This site poses a problem of mixed chemistry. On the target, F102 and L101 offer nonpolar surface, with A37 and G38 as small neighbors, while the same footprint also holds two lysines (K39 and K71), three acids (D65, E67 and D104) and the polar N69. A binder has to cover the nonpolar part and still place suitable partners near charges of both signs.

The target is a carboxypeptidase-like regulatory domain-containing protein from Bacteroidota, and the sequence shown may be only one domain of it.

Target sequence: MKKLLYIFLFISFSAVSFSGNSDKEKKVIATTQKTLAGKITDVTGESIAGAKITINETGETFFADLEGNFKLTVKTDKVYSISINTIGFQPLEVKSNTLSLFSDLSLKELN

The binder is an antibody Fv, and its starting heavy and light chains are as follows.

Starting design: VH: EVQLVESGGGLVQPGGSLRLSCAASGFSVSSRAIHWVRQAPGKGLEWVASIFASVDVTSYADSVKGRFTISADTSKNTAYLQMNSLRAEDTAVYYCARQQNNSFAYWGQGTLVTVSS VL: DIQMTQSPSSLSASVGDRVTITCRASQSVNDKLAWYQQKPGKAPKLLIYSADKLASGVPSRFSGSRSGTDFTLTISSLQPEDFATYYCQQYKDLPVTFGQGTKVEIK

This is the structural model for those sequences.
Amino acid sequence: MKKLLYIFLFISFSAVSFSGNSDKEKKVIATTQKTLAGKITDVTGESIAGAKITINETGETFFADLEGNFKLTVKTDKVYSISINTIGFQPLEVKSNTLSLFSDLSLKELN
Amino acid sequence: EVQLVESGGGLVQPGGSLRLSCAASGFSVSSRAIHWVRQAPGKGLEWVASIFASVDVTSYADSVKGRFTISADTSKNTAYLQMNSLRAEDTAVYYCARQQNNSFAYWGQGTLVTVSS
Amino acid sequence: DIQMTQSPSSLSASVGDRVTITCRASQSVNDKLAWYQQKPGKAPKLLIYSADKLASGVPSRFSGSRSGTDFTLTISSLQPEDFATYYCQQYKDLPVTFGQGTKVEIK
Repeated sequence: MKKLLYIFLFISFSAVSFSGNSDKEKKVIATTQKTLAGKITDVTGESIAGAKITINETGETFFADLEGNFKLTVKTDKVYSISINTIGFQPLEVKSNTLSLFSDLSLKELN
Repeated sequence: EVQLVESGGGLVQPGGSLRLSCAASGFSVSSRAIHWVRQAPGKGLEWVASIFASVDVTSYADSVKGRFTISADTSKNTAYLQMNSLRAEDTAVYYCARQQNNSFAYWGQGTLVTVSS
Repeated sequence: DIQMTQSPSSLSASVGDRVTITCRASQSVNDKLAWYQQKPGKAPKLLIYSADKLASGVPSRFSGSRSGTDFTLTISSLQPEDFATYYCQQYKDLPVTFGQGTKVEIK
């Protein structure tokens, strides 16, 4: 709520939430996020542990677990480029709008 | 061999509750996304809910949000669908399915839920 | 939500016929489309994923193709065991959605 306003001087003008837009729910919108989850595998379907997943535009980084499972959040305000990298495999780059909530992603071995 | 076996269906009155089970074998229930899909008698397929337990992600169809809860118990290697506030339109065969290559590659045999007065 | 529209709703065919079933997505699903076969009293069985990739153990007489938002399942030479209902499914976005089904009957 408007906590600080209460403090005080709230002045009893209660809540003019203003100026800022930030009211509230605002930011708002443009900051709506979605969760993406899935599994990183090689081309045979075997899990790849520990791949690094980066949202290129923000530098945010996530990691797949020991079974290749991942979870990440990404804003929905535009299309982001997401890189998946791990030792021994070619990098994979995908666009955030091509991923579903549960995406299986295959990496090709180097060479 | 990957297998899924549903159980827990039955006859229930409107407003009642049931818990469906999806017992998995040949893989860990937490290692792949598990989906519940239902089919009303004589009708097509409708996605209901999904869980990817190892990363604690769930999702629900709008028609069941707030009434159904999907979960998994790794120690029993079983996924569950808790269905509350059941309605006649929830009458269906309920299948669980496991994702592979982004599609539903493995299905159980289904369990029938009938919601009727 | 992405709506999937199948046609025809049913068809009759003879063993040996070439059968085509179409599915149209209400918006782009890229190649995130699957085809399933379902026989009465049984669970669906995955035939095709990624629009045109054959699932493990599925006979080569089944094939899938894509043109934009239009997808086709083809059975090149219908066999007695192919009489069933077929569903397309998009899995690009949640909710994943299925077509209403196409029943293939023996003539």

Residues are numbered sequentially along each chain shown, not by an antibody scheme. Binder residues are marked heavy or light; the others belong to the target. Structures and outcomes here are all computed, not measured: they are plausible predictions from a structural model that no experiment has verified.

In the starting model, heavy A33, H35, S50, F52, V57 and Q99 all pack against F102. Heavy S54 hydrogen-bonds to N69, heavy N101 and N102 reach D104, and light L94 packs on L101. Each round below applies its substitutions to the incumbent, the best-ranked design at that point.

## Round 1: heavy R32Y

Heavy R32 sits in CDR-H1 and packs on K39, placing one positive charge close to another. The substitution puts a neutral aromatic residue there. The complex formed by the target and the binder bearing R32Y is predicted to be tighter than with the incumbent, so R32Y is carried forward. Y32 still packs on K39, and the neighboring heavy S31 gains a hydrogen bond to E67 and a backbone hydrogen bond to N69. The likely reason is that the contact with K39 survives without the like charge.

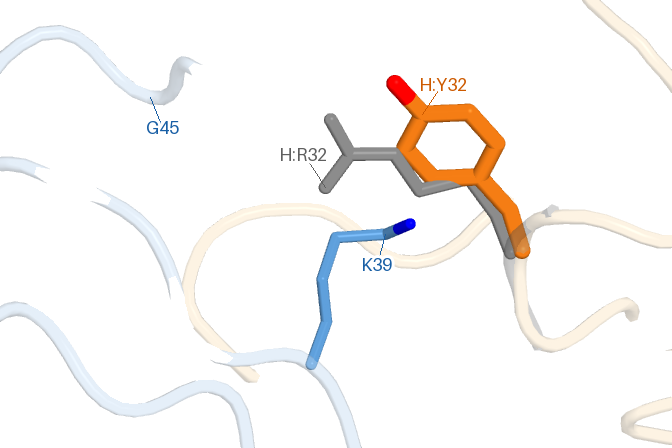
Heavy R32Y beside target residues K39 and G45, with the old side chain in gray, the new one in orange and the target's residues in blue. Each close-up shows one of several predicted models, with close polar atoms joined by dashes; some don't hold up in repeat predictions, and the text doesn't count them.

## Round 2: heavy S54V

Heavy S54, in CDR-H2, hydrogen-bonds to N69. Valine is slightly larger and cannot make that bond through its side chain. The modeled complex suggests that S54V, versus the incumbent, leaves binding to the target about the same, and the incumbent stays. V54 packs on N69 instead, and heavy S59 now packs on F102. In exchange, heavy V55 loses its packing on N69 and F70, and heavy S31 loses its backbone bond to N69. Gains and losses probably offset each other.

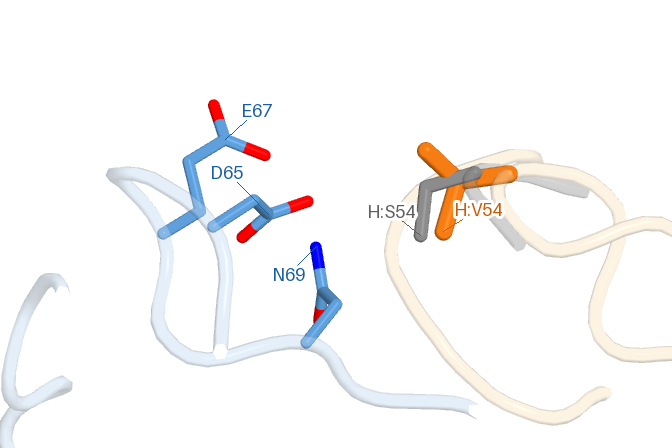
Heavy S54V near target residues D65, E67 and N69.

## Round 3: heavy S54L + Q99D

Two heavy-chain positions change together. S54 again gives up its hydrogen bond to N69, this time for leucine. Q99, in CDR-H3, packs on F102, and its side chain hydrogen-bonds to the F102 backbone and to D104; aspartate is shorter and negatively charged. The S54L + Q99D change is predicted to hurt binding badly, and the incumbent stays. The model does not settle on a reliable placement for this variant, so no new contacts can be read from it. An acid introduced near D104 would be expected to meet repulsion, but the pair was not separated, and S54L may share the blame.

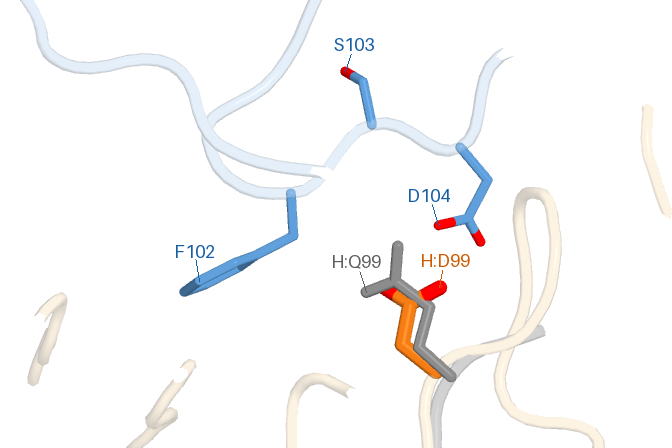
Heavy Q99D laid onto the earlier design's pose, near target residues F102, S103 and D104.

## Round 4: heavy F52L

Heavy F52, in CDR-H2, packs on A37, G38, N69 and F102. Leucine keeps the side chain nonpolar but makes it smaller and removes the ring. Flagging F52L: probably much tighter than the incumbent, by prediction, and it becomes part of the new incumbent. L52 still packs on G38, N69 and F102. Its contact with A37 is gone, but heavy V57 now packs there. Heavy S54 gains a hydrogen bond to D65, and heavy S31 packs on E67. The smaller side chain may let its neighbors settle closer to the target, though the contacts alone do not prove it.

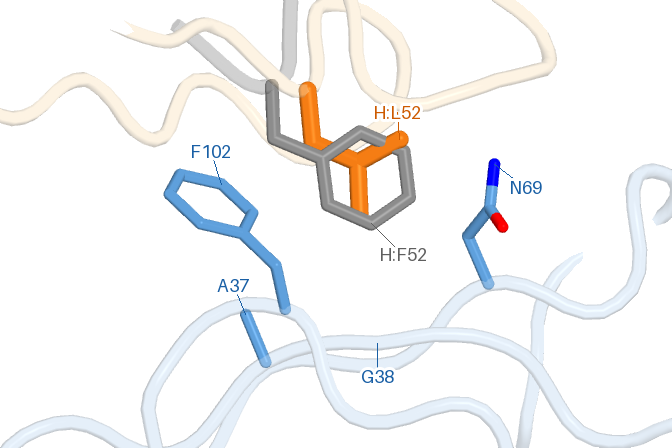
Heavy F52L near target residues A37, G38, N69 and F102.

## Round 5: heavy Y32E + N102S

Heavy Y32 packs on K39. Heavy N102, in CDR-H3, packs on D104 and hydrogen-bonds with it through both its backbone and its side chain. The substitutions place an acid opposite the lysine and a smaller polar residue beside D104. The complex with Y32E + N102S is predicted to be looser than with the incumbent, which stays. E32 does form a salt bridge with K39, and S102 keeps both kinds of hydrogen bond to D104 but not the packing. Elsewhere, heavy S31 loses its bond to E67, heavy A33 its packing on F102, and heavy Q99 its packing on D104. The new salt bridge apparently does not repay these losses; which substitution costs more is unresolved.

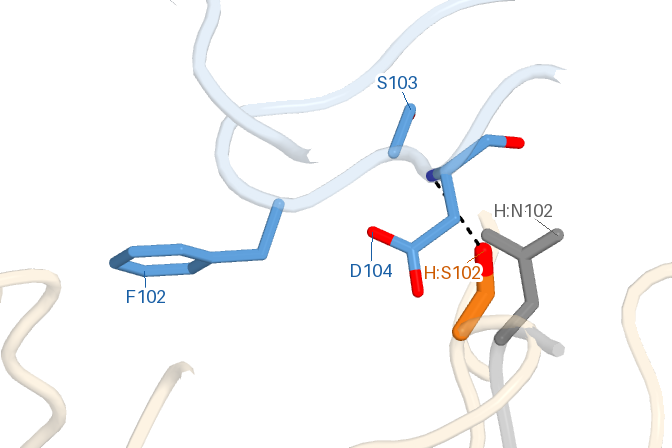
Heavy N102S near target residues F102, S103 and D104.

## Round 6: light D93E

Light D93, in CDR-L3, has only a marginal contact with S100. Glutamate keeps the negative charge and lengthens the side chain. The modeled complex suggests that D93E, versus the incumbent, does not noticeably change binding to the target, and the incumbent stays. E93 makes the same slight contact with S100. With the charge kept and so little contact at stake, a small effect is unsurprising.

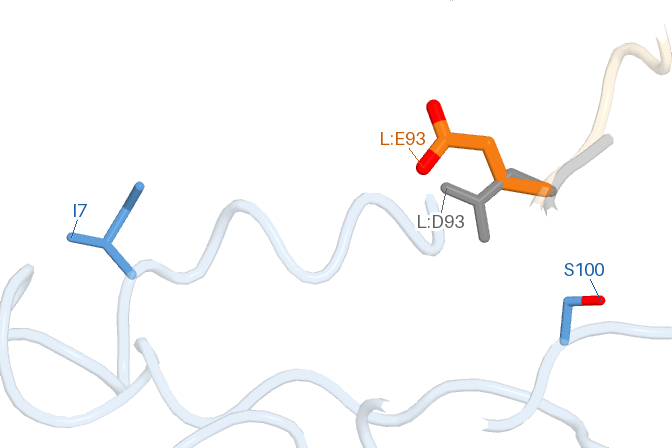
Light D93E near target residues I7 and S100.

## Round 7: heavy S31N + S50R

Heavy S31 makes backbone hydrogen bonds to K39 and N69, and its side chain bonds to and packs on E67. Heavy S50, in CDR-H2, packs on F102. Asparagine is a modest enlargement at the first position; arginine is a large, charged one at the second. The S31N + S50R change is predicted to hurt binding severely, and the incumbent stays. N31 keeps the backbone bonds but loses the side-chain bond to E67. R50 gains a hydrogen bond to the L101 backbone and packs on L101 and F102, while heavy A33 and L52 both lose their packing on F102. Arginine's bulk may displace those nonpolar contacts, though the two substitutions are not separated.

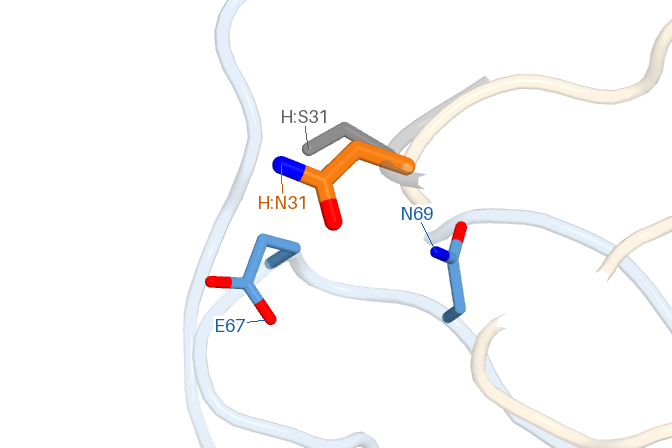
Heavy S31N near target residues E67 and N69.

## Round 8: light P95L

Light P95, in CDR-L3, has no lasting contact with the target. Leucine is a more flexible nonpolar residue. Flagging P95L: probably indistinguishable from the incumbent in predicted binding, so the incumbent stays. L95 finds no lasting contact either. Heavy V57 gains packing on T35 and heavy Q99 loses packing on D104, small shifts away from the substitution. The position probably lies too far from the main contacts to matter much.

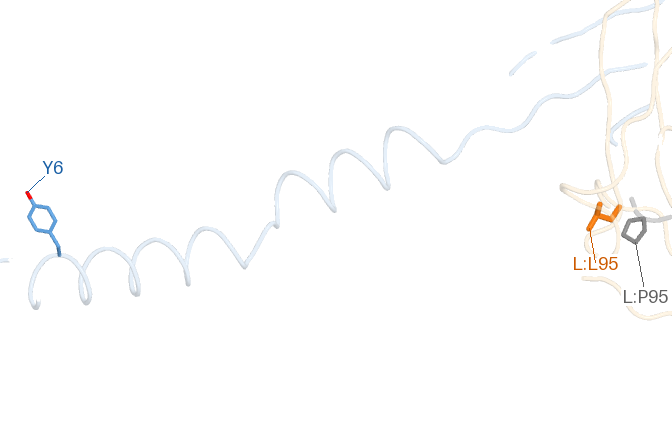
Light P95L near target residue Y6.

## Round 9: heavy V57T

Heavy V57, in CDR-H2, packs on A37, K71, L101 and F102. Threonine has a similar size but carries a hydroxyl group. The complex formed with V57T is predicted to be about as tight as with the incumbent, which stays. T57 keeps its packing on A37, L101 and F102 and loses only the contact with K71. Similar size probably explains why most of the packing survives.

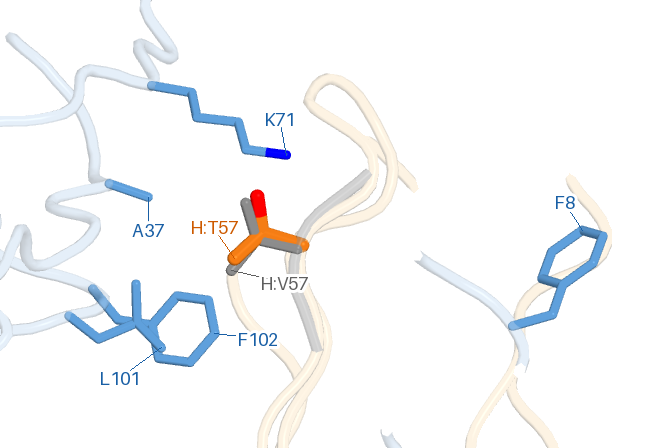
Heavy V57T near target residues F8, A37, K71, L101 and F102.

## Round 10: heavy Y32N

Heavy Y32 packs on K39. Asparagine is neutral too, but smaller and not aromatic. The modeled complex suggests that Y32N, versus the incumbent, loosens binding to the target, and the incumbent stays. N32 makes only glancing contact with K39 and N69. Heavy S31 also loses its hydrogen bond to E67, and heavy Q99 its packing on D104. Being neutral is apparently not enough here; the tyrosine's larger surface probably matters as well.

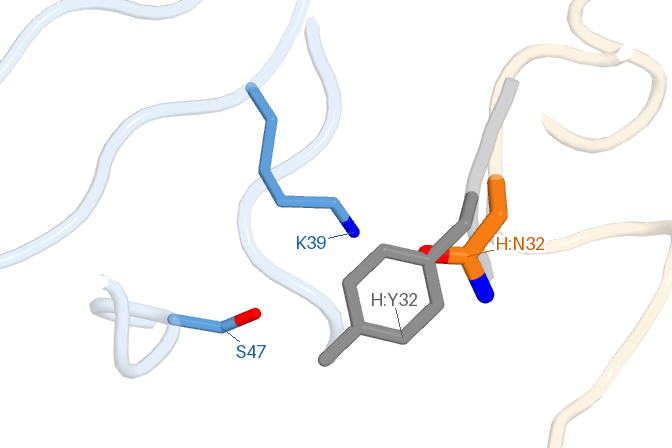
Heavy Y32N near target residues K39 and S47.

## Round 11: light L94R

Light L94, in CDR-L3, packs on L101 and F102. Arginine is longer and positively charged. The L94R change is predicted to be roughly neutral for binding, and the incumbent stays. R94 keeps its packing on L101 but loses F102. The long side chain can probably still cover L101 despite its charge.

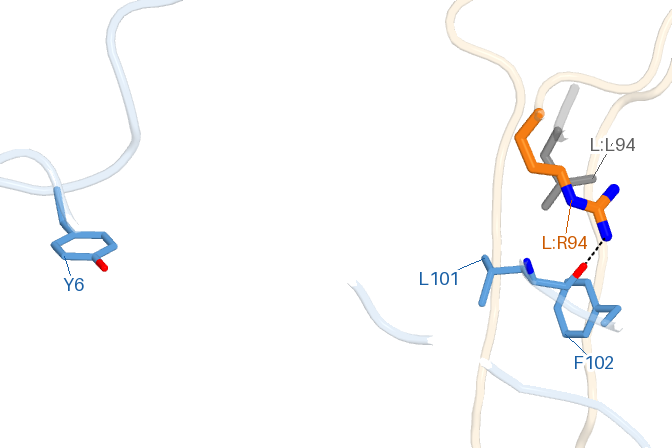
Light L94R near target residues Y6, L101 and F102.

## Round 12: heavy L52S + S54E

Heavy L52 packs on G38, N69 and F102. Heavy S54 hydrogen-bonds to D65 and N69 and packs on E67. The substitutions put a small polar residue at the first position and an acid at the second. Flagging L52S + S54E: probably looser than the incumbent, by prediction, so the incumbent stays. S52 packs only on F102, and E54 packs on D65 and N69 with its negative charge close to that of D65. Heavy V55 gains a backbone hydrogen bond to K71, while heavy V57 loses A37. Lost nonpolar packing and repulsion between acids are both plausible causes, and the pair does not tell them apart.

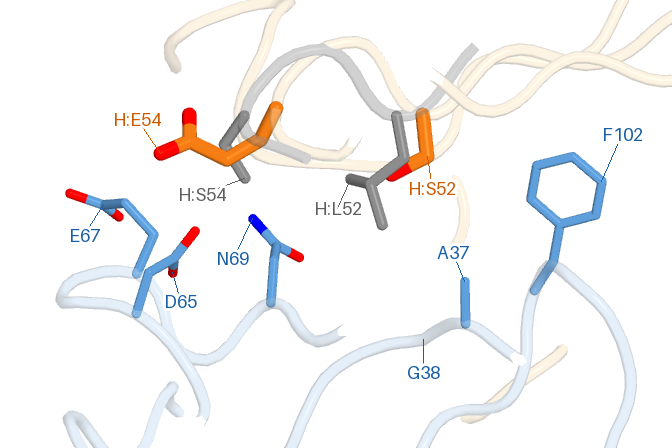
Heavy L52S and S54E near target residues A37, G38, D65, E67, N69 and F102.

## Round 13: heavy S59V

Heavy S59, in CDR-H2, only grazes L101 and F102. Valine offers more nonpolar surface. The complex formed with S59V is predicted to be no clearly different from that of the incumbent, which stays. V59 does pack on L101 and F102, but heavy V57 loses its packing on A37. The gain at one residue is probably offset by the loss at the other.

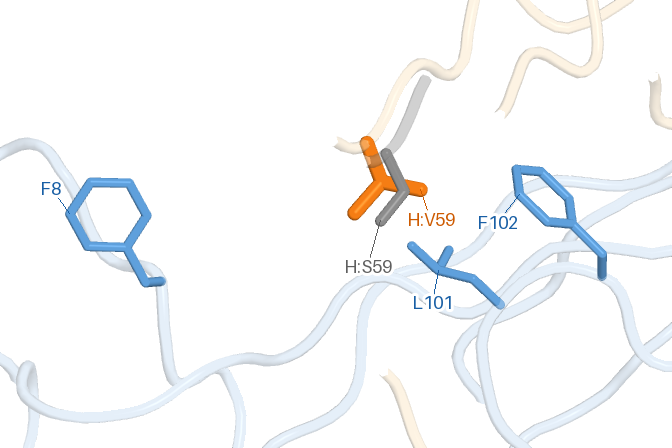
Heavy S59V near target residues F8, L101 and F102.

## Round 14: heavy Y32D

Heavy Y32 packs on K39. Aspartate is a short acid, here tested with no other change. The modeled complex suggests that Y32D, versus the incumbent, loosens binding to the target, and the incumbent stays. D32 forms a salt bridge with K39, yet the tyrosine's packing is gone, and heavy Q99 loses its packing on D104. The opposite charge probably fails to make up for the lost aromatic surface.

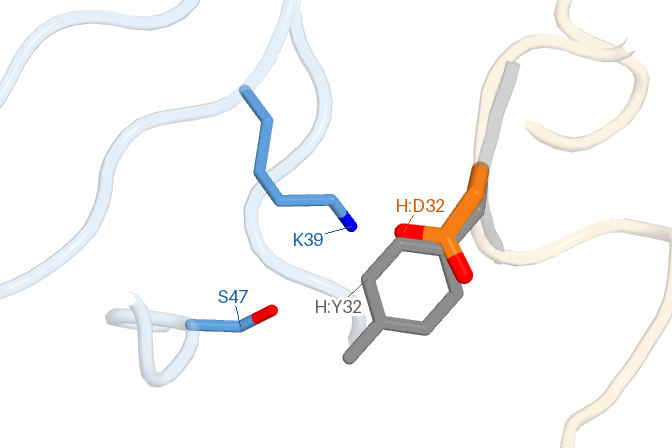
Heavy Y32D near target residues K39 and S47.

## Round 15: heavy N101Q + light L94Y

Heavy N101, in CDR-H3, makes a backbone hydrogen bond to D104. Light L94 packs on L101 and F102. Glutamine is one carbon longer than asparagine, and tyrosine brings a larger, aromatic side chain to the light-chain position. The N101Q + L94Y change is predicted to help binding, and both substitutions join the incumbent. Q101 keeps the backbone bond to D104. Y94 packs on S100 as well as L101 and F102, while heavy V57 loses L101. The broader contact of Y94 is the more visible gain, but neither substitution was tested alone, so the credit stays shared.

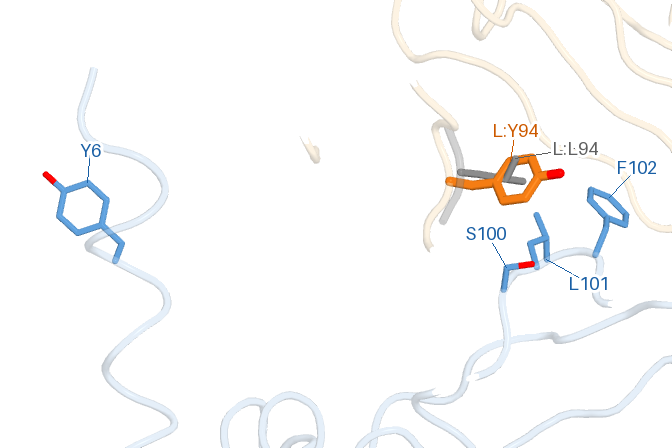
Light L94Y near target residues Y6, S100, L101 and F102.

## Round 16: heavy V57Y

Heavy V57 now packs on T35, A37, K71 and F102. Tyrosine is much larger and aromatic. Flagging V57Y: probably indistinguishable from the incumbent in predicted binding, and the incumbent stays. Y57 adds packing on L36 and L101 and a side-chain hydrogen bond to the T35 backbone. Heavy H35 and S59 also pack on F102, and heavy V55 gains a backbone bond to K71. The contacts do not explain why so many additions bring no clear gain.

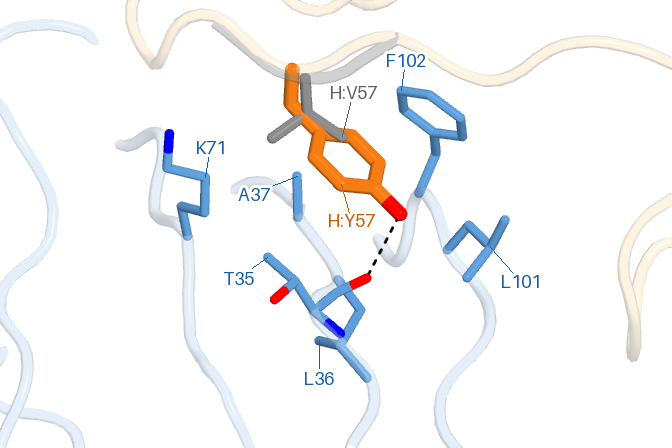
Heavy V57Y near target residues T35, L36, A37, K71, L101 and F102.

## Round 17: heavy S28K

Heavy S28, in CDR-H1, lies at the edge of the interface and hardly meets E67. Lysine is longer and carries a charge opposite to that of E67. The complex formed with S28K is predicted to be about as tight as with the incumbent, which stays. K28 touches E67 as lightly as the serine did, and no salt bridge appears. Without a firm contact, the favorable charge probably counts for little.

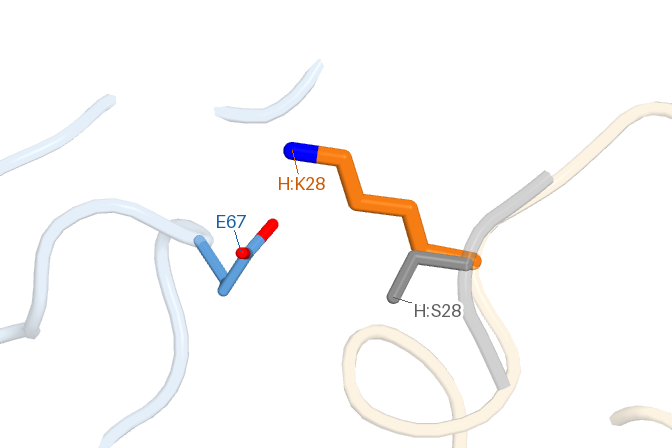
Heavy S28K near target residue E67.

## The final design

The incumbent after the last round is the overall best. It carries heavy R32Y, F52L and N101Q with light L94Y, and is predicted to bind far more tightly than the starting design.

Final design: VH: EVQLVESGGGLVQPGGSLRLSCAASGFSVSSYAIHWVRQAPGKGLEWVASILASVDVTSYADSVKGRFTISADTSKNTAYLQMNSLRAEDTAVYYCARQQQNSFAYWGQGTLVTVSS VL: DIQMTQSPSSLSASVGDRVTITCRASQSVNDKLAWYQQKPGKAPKLLIYSADKLASGVPSRFSGSRSGTDFTLTISSLQPEDFATYYCQQYKDYPVTFGQGTKVEIK

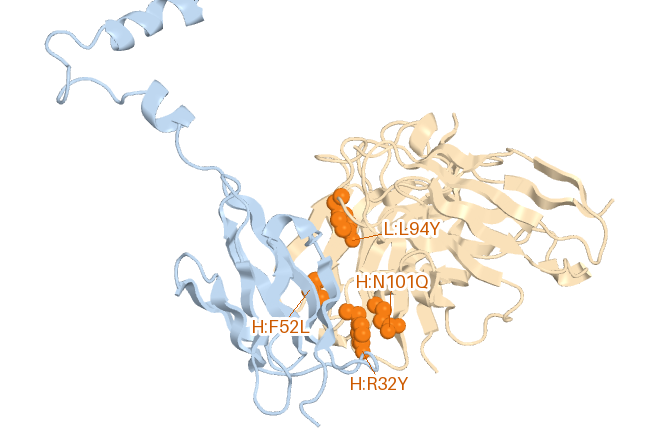
The whole final complex, with the target in pale blue, the binder in pale orange and the side chains that differ from the start as orange spheres.

## What this target wants from a binder

The predictions favor a nonpolar center built around F102, with L101 beside it. At heavy 52 they favor a medium-sized nonpolar side chain: leucine ranks far above phenylalanine, while serine fares worse in a pair with S54E. Heavy 50 seems best kept small, since arginine appears in a severely weakened design, though alongside S31N. Tyrosine at light 94 looks promising but was tested only with N101Q; arginine there is roughly neutral. Heavy 57 tolerates valine, threonine and tyrosine alike.

Beside K39, heavy 32 favors tyrosine. Arginine brings a like charge, asparagine is too slight a contact, and aspartate ranks worse despite its salt bridge, as does glutamate when paired with N102S. An opposite charge is therefore not a sufficient reason to give up the aromatic residue.

Near the acids, the predictions favor neutral polar partners. Heavy S31 reaches E67, heavy S54 reaches D65 and N69, and heavy Q99, Q101 and N102 serve D104 and the F102 backbone. Valine at heavy 54 is tolerated. Added acids at heavy 54 and 99 are best avoided, with the caution that each was tested only alongside another change. Substitutions at the margins, at heavy 28 and light 93 and 95, are predicted to matter little.